Interviewer: What is the target, and where is the binder placed on it?

Designer: It is a bacterial DUF2283 domain-containing protein, possibly just one domain of it. The first helix of a 94-residue minibinder lies against a largely hydrophobic patch of its strands and neighbouring loops. Every structure and outcome here is a computed prediction, not a laboratory measurement.

Interviewer: The target sequence is: MAALKIYFDAEAKTLTVWFDNPENEFIAEETGQEVILIKDKDGKVIGFERLHYEMASIDDLTIEAVAI

The starting binder is: SPPLSFHERYVLALGLVMFGPGEMISVDANGRVRVDKEAFRRAMRAAIDDPDDRRDFDEAFAEAVADEPDDEISLEIAARALEAFEERRARRRQ

Predicted starting complex, target first:
């Protein structure tokens, strides 16, 4: 995967960022810092989820695609 | 343009979820991605619960930034620190 996949759930206030294929998710483990590590079956971290993400609007989020 | 490596994407994702846009990660005047060295160190340690793993990261980080006096490092150096951490952890656990 050449880019980040970013999902913001405004109702739940969760931000999820994938940097590998989401279909490979095997387990999600909380770190105690309101960040969840999403891991594949080999224990490799392939994404993060932040709980209680404070974003006033999606317009506050600036993302540049660096892989085309 | 060349795609970001796995570990480069990891660093970007970490900065976004730990601090939000523009906190750990910035773009300089030449369009190059810059990583705040201390923010990266703190974010990685916050994402690691195991004290032995934290020690592996501390050592990998110190080695990766040994020649980097500035407060910011390149995305490549940050990604290299993460890769080195994973290698140290893997060797310790075998």
């Amino acid at each position: 995967m050449a880019a980040l996949k970013i999902y913001f759930d405004a109702e739940a206030k969760t931000l999820t960022v994938w940097f590998d294929n989401p279909e490979n998710e095997f387990i999600a483990e909380e770190t105690g810092q309101e960040v969840i590590l999403i891991k594949d079956k080999d224990g490799k971290v392939i994404g993060f989820e932040r709980l209680h993400y404070e974003m006033a609007s999606i317009d506050d989020l600036t993302i540049e695609a660096v892989a085309i | 343009s060349p795609p970001l490596s796995f570990h480069e994407r990891y660093v970007l994702a970490l900065g976004l979820v730990m601090f939000g846009p523009g906190e750990m990660i910035s773009v300089d005047a030449n369009g190059r991605v810059r990583v705040d060295k201390e923010a990266f160190r703190r974010a990685m340690r916050a994402a690691i619960d195991d004290p032995d793993d934290r020690r592996d990261f501390d050592e990998a980080f110190a080695e990766a930034v040994a020649d980097e006096p500035d407060d910011e490092i390149s995305l490549e150096i940050a990604a290299r620190a993460l890769e080195a951490f994973e290698e140290r952890r893997a060797r310790r656990r075998q």

True or false: p.Pro3Leu with p.Val27Tyr makes a weaker binder.

Designer: The binder's Pro3, in a loop, has no steady target contact, and its Val27, in the first strand, only grazes target Glu64. True, predicted binding weakens, and the variant has no reliable pose. Those sparse contacts don't explain why, and neither change can be singled out.

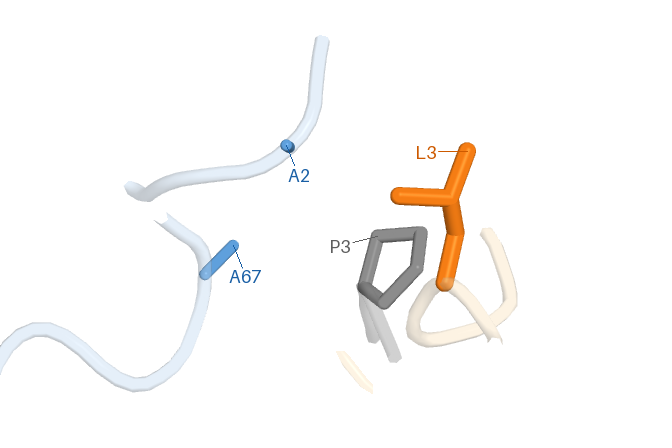
Binder p.Pro3Leu overlaid on the baseline pose near target Ala2 and Ala67, with the old side chain gray, the new one orange and target residues blue. Each close-up shows one of several predicted models, with close polar atoms joined by dashes; the discussion ignores those that don't recur across predictions.

Interviewer: In the binder's first helix, Arg9 touches target Ala3, Leu4 and Phe19 and hydrogen-bonds to the Phe19 backbone. Binder Ala13 meets target Val17, Phe19 and Phe48. Is p.Arg9Trp with p.Ala13Leu affinity-enhancing, affinity-reducing or neutral?

Designer: Affinity-reducing, as modelled, and the placement becomes uncertain. Losing arginine's hydrogen bond or crowding alanine's small space could each be responsible.

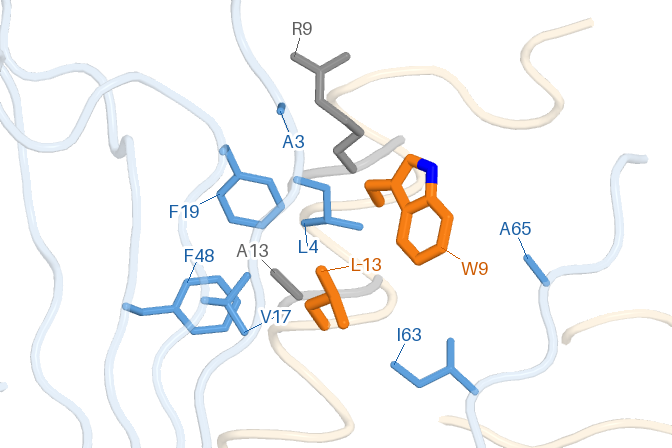
Binder p.Arg9Trp and p.Ala13Leu with target Leu4, Val17, Phe19 and Phe48.

Interviewer: Give me a call on p.Arg9Ile alone, at that same contact with target Phe19: keep, cut or indifferent?

Designer: Cut; predicted binding worsens, with no settled pose. Isoleucine is shorter and its side chain cannot donate a hydrogen bond, which probably matters here.

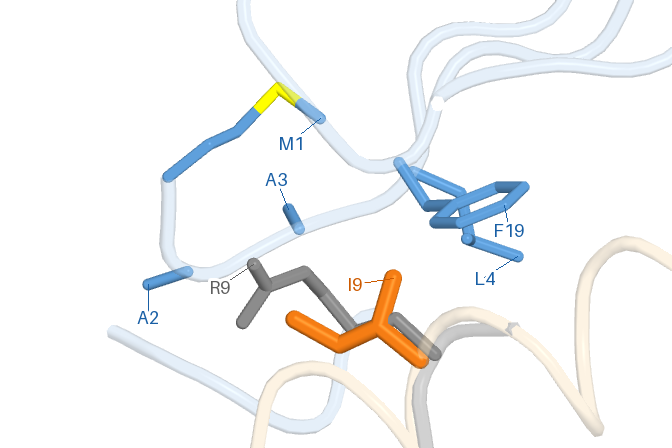
Binder p.Arg9Ile overlaid on the baseline pose near target Ala3, Leu4 and Phe19.

Interviewer: Binder Phe6, on the same helix, rests against target Phe19, Asp20 and Lys44. Is the p.Phe6Glu variant a weaker or stronger partner?

Designer: Weaker, the prediction suggests, and it cannot be placed with confidence. Glutamate likely sacrifices aromatic packing while bringing a negative charge near target Asp20. The starting design remains the baseline.

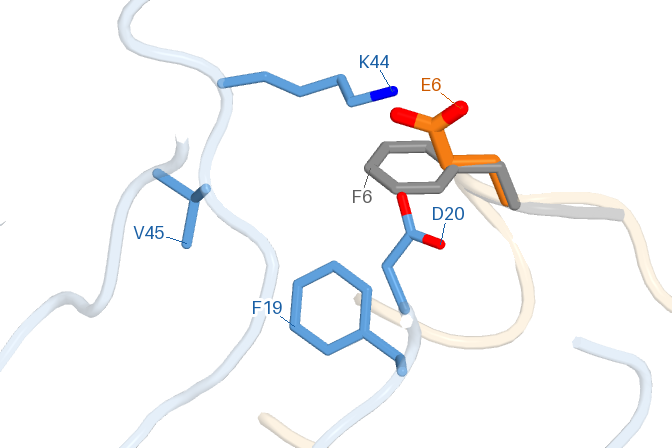
Binder p.Phe6Glu overlaid on the baseline pose near target Phe19, Asp20 and Lys44.

Interviewer: Ala47, in the binder's second helix, just brushes target Thr31 and Leu37. True or false: p.Ala47Ile changes binding very little.

Designer: False; predicted binding improves greatly. Ile47 packs against target Thr31, Leu37 and Phe48, and binder Leu12 gains contact with target Leu4. The larger hydrophobic side chain seems to fill space that alanine leaves empty. This becomes the baseline.

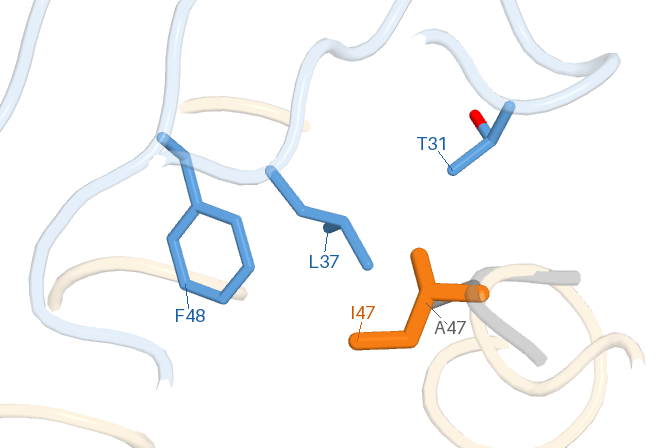
Binder p.Ala47Ile with target Thr31, Leu37 and Phe48.

Interviewer: Tyr10, in the binder's first helix, lies against target Phe19, Val45 and Phe48. Is binding impaired by p.Tyr10Phe?

Designer: Yes, it is predicted to be. Phenylalanine keeps the same partners, though binder Arg9 loses target Leu4 and binder Val17 loses target Val35. Removing the hydroxyl may shift the helix, but the local contacts offer no clear explanation.

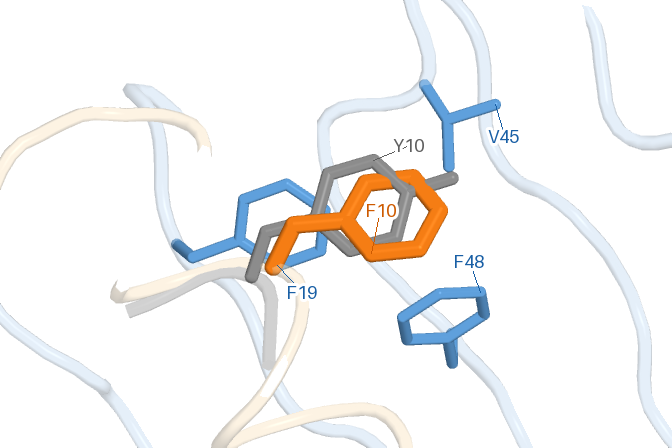
Binder p.Tyr10Phe with target Phe19, Val45 and Phe48.

Interviewer: In this baseline, binder Arg9 touches target Ala2, Ala3, Leu4 and Phe19, still bonding to the Phe19 backbone. True or false: p.Arg9Ile weakens binding here.

Designer: True, the computed binding is far weaker, and no dependable pose emerges. The added packing from binder Ile47 apparently cannot make up for losing the arginine.

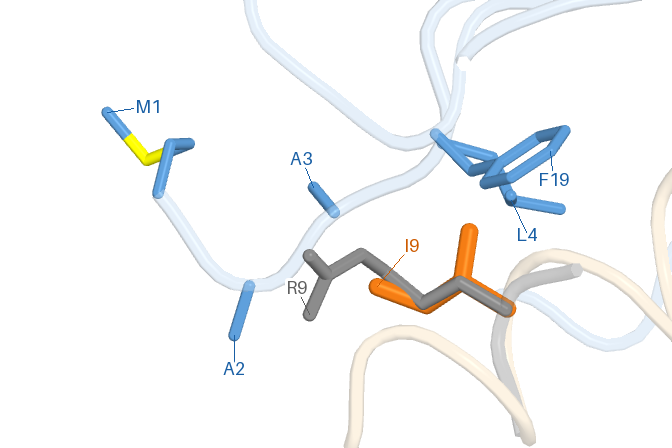
Binder p.Arg9Ile overlaid on the baseline pose near target Ala2, Ala3, Leu4 and Phe19.

Interviewer: The binder's Val17, in its first helix, contacts the target's Val17, Val35, Phe48 and Arg50, and its backbone hydrogen-bonds to that arginine. How do you categorise p.Val17Ala?

Designer: Strongly affinity-reducing, by prediction. Alanine keeps the backbone bond but packs only against target Phe48. Binder Arg9 gains a hydrogen bond to the target's Met1 backbone and loses target Leu4. A lone methyl group is probably too small to cover valine's patch.

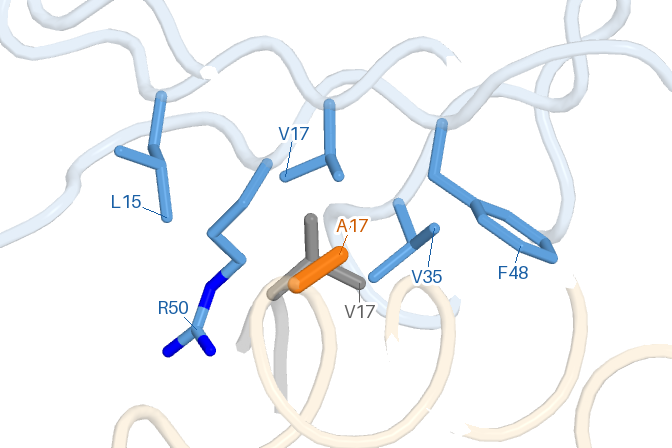
Binder p.Val17Ala with target Val17, Val35, Phe48 and Arg50.

Interviewer: Next door, binder Leu16 touches target Ile6 and Val17. What's your call on p.Leu16Ser?

Designer: Cut; expected binding falls sharply, and the binder's position is unresolved. Small, polar serine is presumably a poor match for these hydrophobic strand residues.

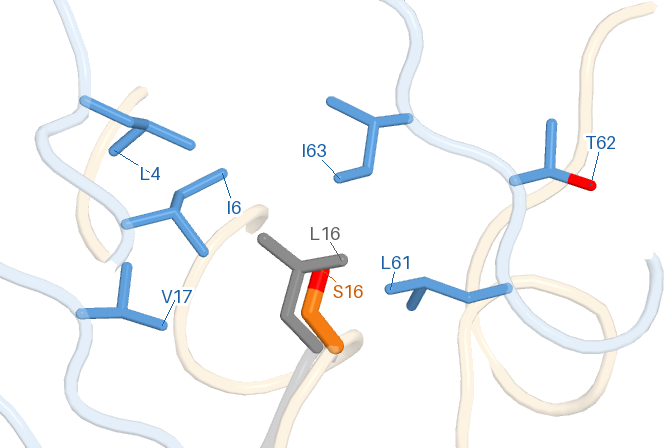
Binder p.Leu16Ser overlaid on the baseline pose near target Ile6 and Val17.

Interviewer: Back at binder Arg9, which spans the target's N-terminal residues and Phe19, does p.Arg9Tyr give a weaker or stronger partner?

Designer: Much weaker, as predicted, with no trustworthy pose. Tyrosine can donate a hydrogen bond, but its rigid ring may not deliver it where flexible arginine does, and it lacks the positive charge.

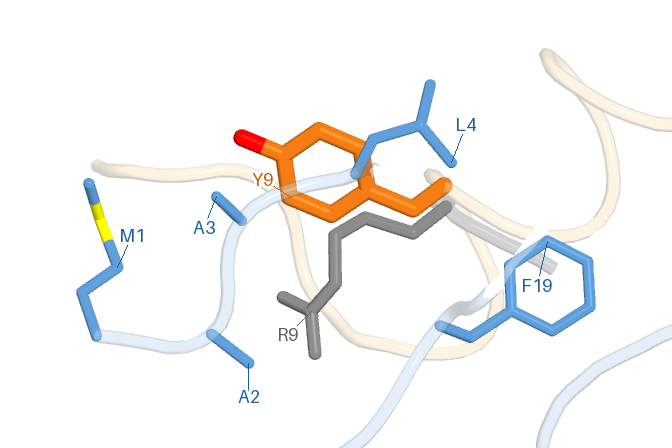
Binder p.Arg9Tyr with target Ala2, Ala3, Leu4 and Phe19.

Interviewer: True or false: p.Val17Tyr, replacing the binder valine beside target Phe48 and Arg50, makes little difference.

Designer: False; modelled binding deteriorates severely. The pose is too uncertain to read contacts from, but the ring is plausibly too bulky for valine's space.

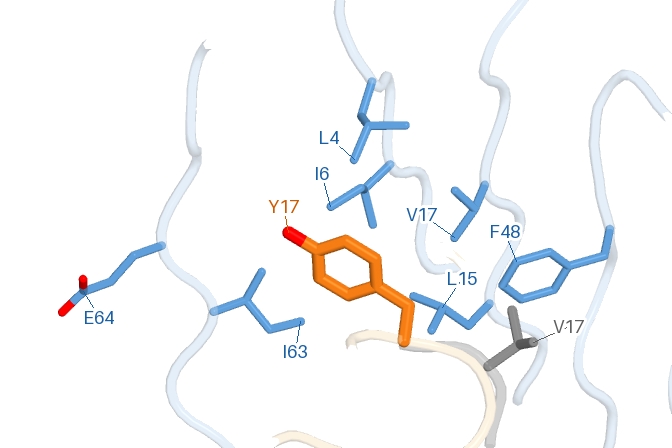
Binder p.Val17Tyr with target Ile6, Leu15, Val17 and Phe48.

Interviewer: Is binding impaired by p.Val17Asp, at that same patch?

Designer: Yes, heavily in the prediction, which finds no convincing placement. Aspartate is near valine's size, but burying its charge is likely costly, even with target Arg50 nearby. Taken with alanine and tyrosine, it suggests that both size and hydrophobicity count.

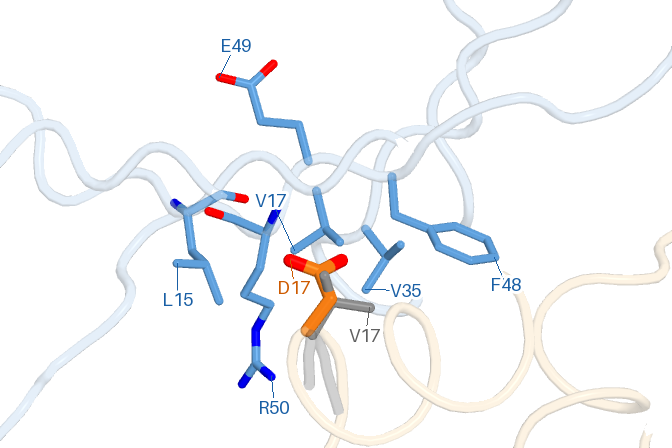
Binder p.Val17Asp overlaid on the baseline pose near target Val17, Val35, Phe48 and Arg50.

Interviewer: True or false: p.Arg9Met, replacing the arginine bonded to the target's Phe19 backbone, makes a weaker binder.

Designer: True, it is predicted to be far weaker, again without a clear pose. Methionine is long and flexible, so reach alone seems insufficient. Arginine's charged, hydrogen-bonding tip is probably what all its replacements miss.

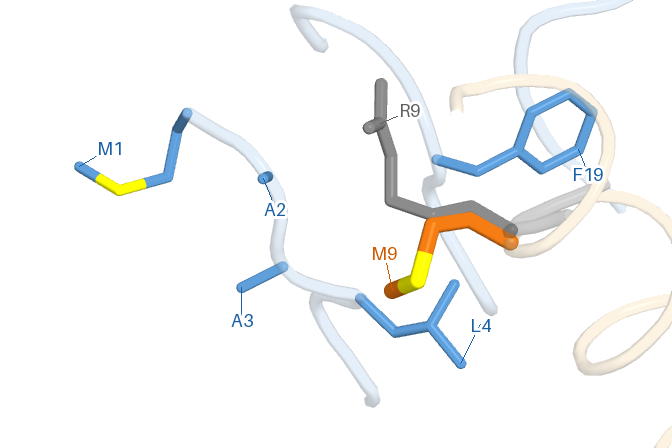
Binder p.Arg9Met overlaid on the baseline pose near target Ala2, Leu4 and Phe19.

Interviewer: Binder Phe6 still meets target Phe19, Asp20 and Lys44. Categorise p.Phe6Tyr: enhancing, reducing or neutral?

Designer: It enhances predicted affinity and becomes the baseline. Tyr6 keeps target Phe19 and Lys44 and adds a hydrogen bond to the target's Val45 backbone. Packing on target Asp20 goes, binder Arg9 loses target Ala3, and binder Val17 loses target Val17 and Val35. The new bond, presumably through the hydroxyl, seems to outweigh those losses.

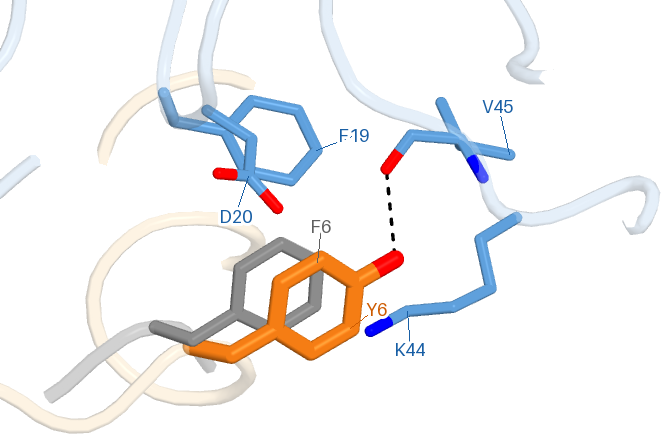
Binder p.Phe6Tyr with target Phe19, Asp20, Lys44 and Val45.

Interviewer: Binder Leu16 now touches only target Val17, while Val33, in the binder's second strand, has no lasting target contact. Keep, cut or indifferent on p.Leu16Ile with p.Val33Lys?

Designer: Keep; computed binding improves, and both changes enter the baseline. Ile16 reaches target Ile6 as well as Val17, whereas Lys33 has no steady partner. Binder Val17 gains target Glu49, and binder Arg9 loses target Leu4. Isoleucine's branching may fit the strands better, but the two changes cannot be credited separately.

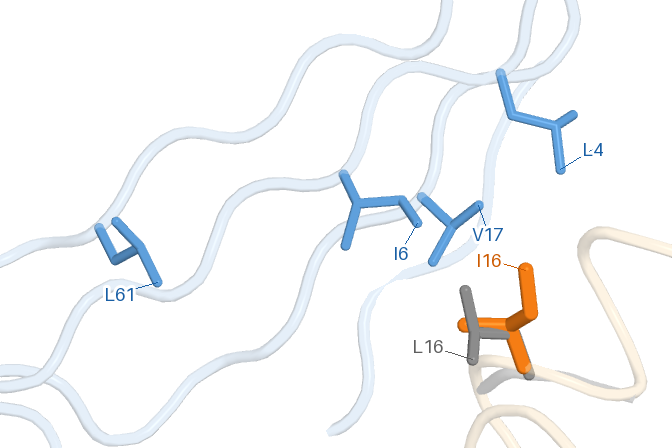
Binder p.Leu16Ile with target Leu4, Ile6, Val17 and Leu61.

Interviewer: Binder Ala13 sits against target Val17, Phe19 and Phe48. Is p.Ala13Gly, together with p.Lys33Ile at that unengaged strand position, weaker or stronger?

Designer: Weaker, according to the prediction. Gly13 only skims target Leu4, Val17 and Phe48, and Ile33 makes no consistent contact, though binder Leu12 picks up target Leu4. Glycine removes a packing methyl and tends to loosen helices, a plausible cause, but the other change may contribute.

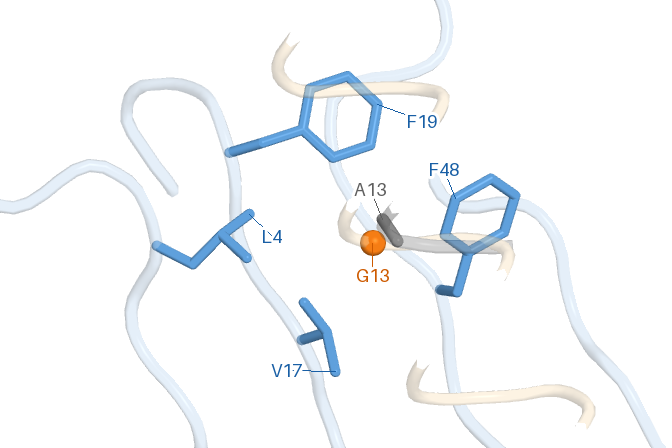
Binder p.Ala13Gly with target Leu4, Val17, Phe19 and Phe48.

Interviewer: Binder Ile47 currently contacts target Val35, Leu37 and Phe48. True or false: p.Ile47Phe changes binding very little.

Designer: False; predicted binding deteriorates. Phe47 touches target Thr31 and Val35 but gives up Leu37 and Phe48. Binder Val17 loses target Glu49, and binder Asp49 loses its hydrogen bond to the target's Gly32 backbone. The flat ring probably fits this space less well than isoleucine.

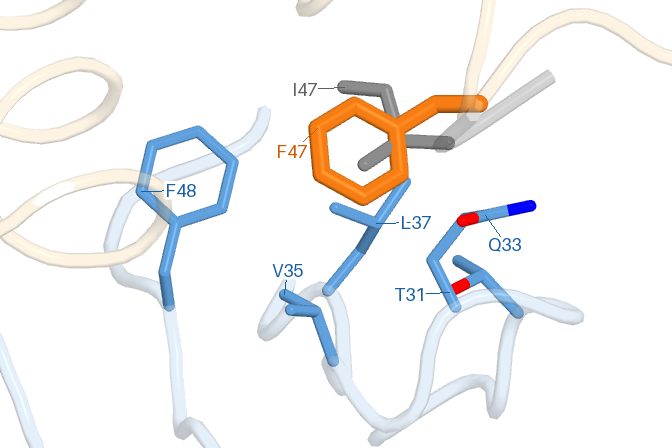
Binder p.Ile47Phe with target Thr31, Val35, Leu37 and Phe48.

Interviewer: Which design comes out best overall?

Designer: The one carrying p.Phe6Tyr, p.Leu16Ile, p.Val33Lys and p.Ala47Ile. Its predicted binding is far better than the starting design's, and its interface is modelled with confidence. Its sequence is: SPPLSYHERYVLALGIVMFGPGEMISVDANGRKRVDKEAFRRAMRAIIDDPDDRRDFDEAFAEAVADEPDDEISLEIAARALEAFEERRARRRQ

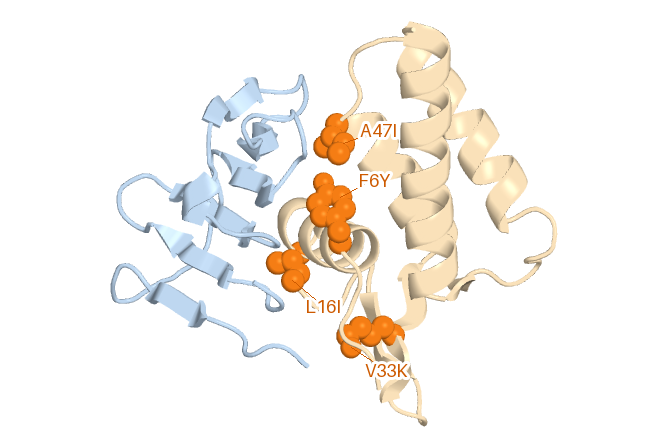
The whole final complex, with the target pale blue, the binder pale orange and side chains that differ from the start as orange spheres.

Interviewer: So what does this target want from a binder?

Designer: The predictions favor a helix covering the hydrophobic surface around target Val17, Phe19 and Phe48. On the binder, that means tyrosine at position 10, a small alanine at 13, leucine at 14, an aliphatic residue such as isoleucine at 16, and compact valine at 17. Isoleucine at 47 extends the cover from the second helix to target Val35 and Leu37.

Around that core, they favor hydrogen bonds to the target's backbone: binder Tyr6 to target Val45, binder Arg9 to target Phe19, and binder Asp49 to target Gly32. The binder's own backbone at Val17 and Met18 bonds to target Arg50.

They argue against replacing binder Arg9, removing the hydroxyl at 10, putting acidic residues at 6 or 17, or putting serine at 16. Fit appears to matter more than bulk: at both 17 and 47, a branched aliphatic side chain is favored over alanine and over the aromatic ring tried there.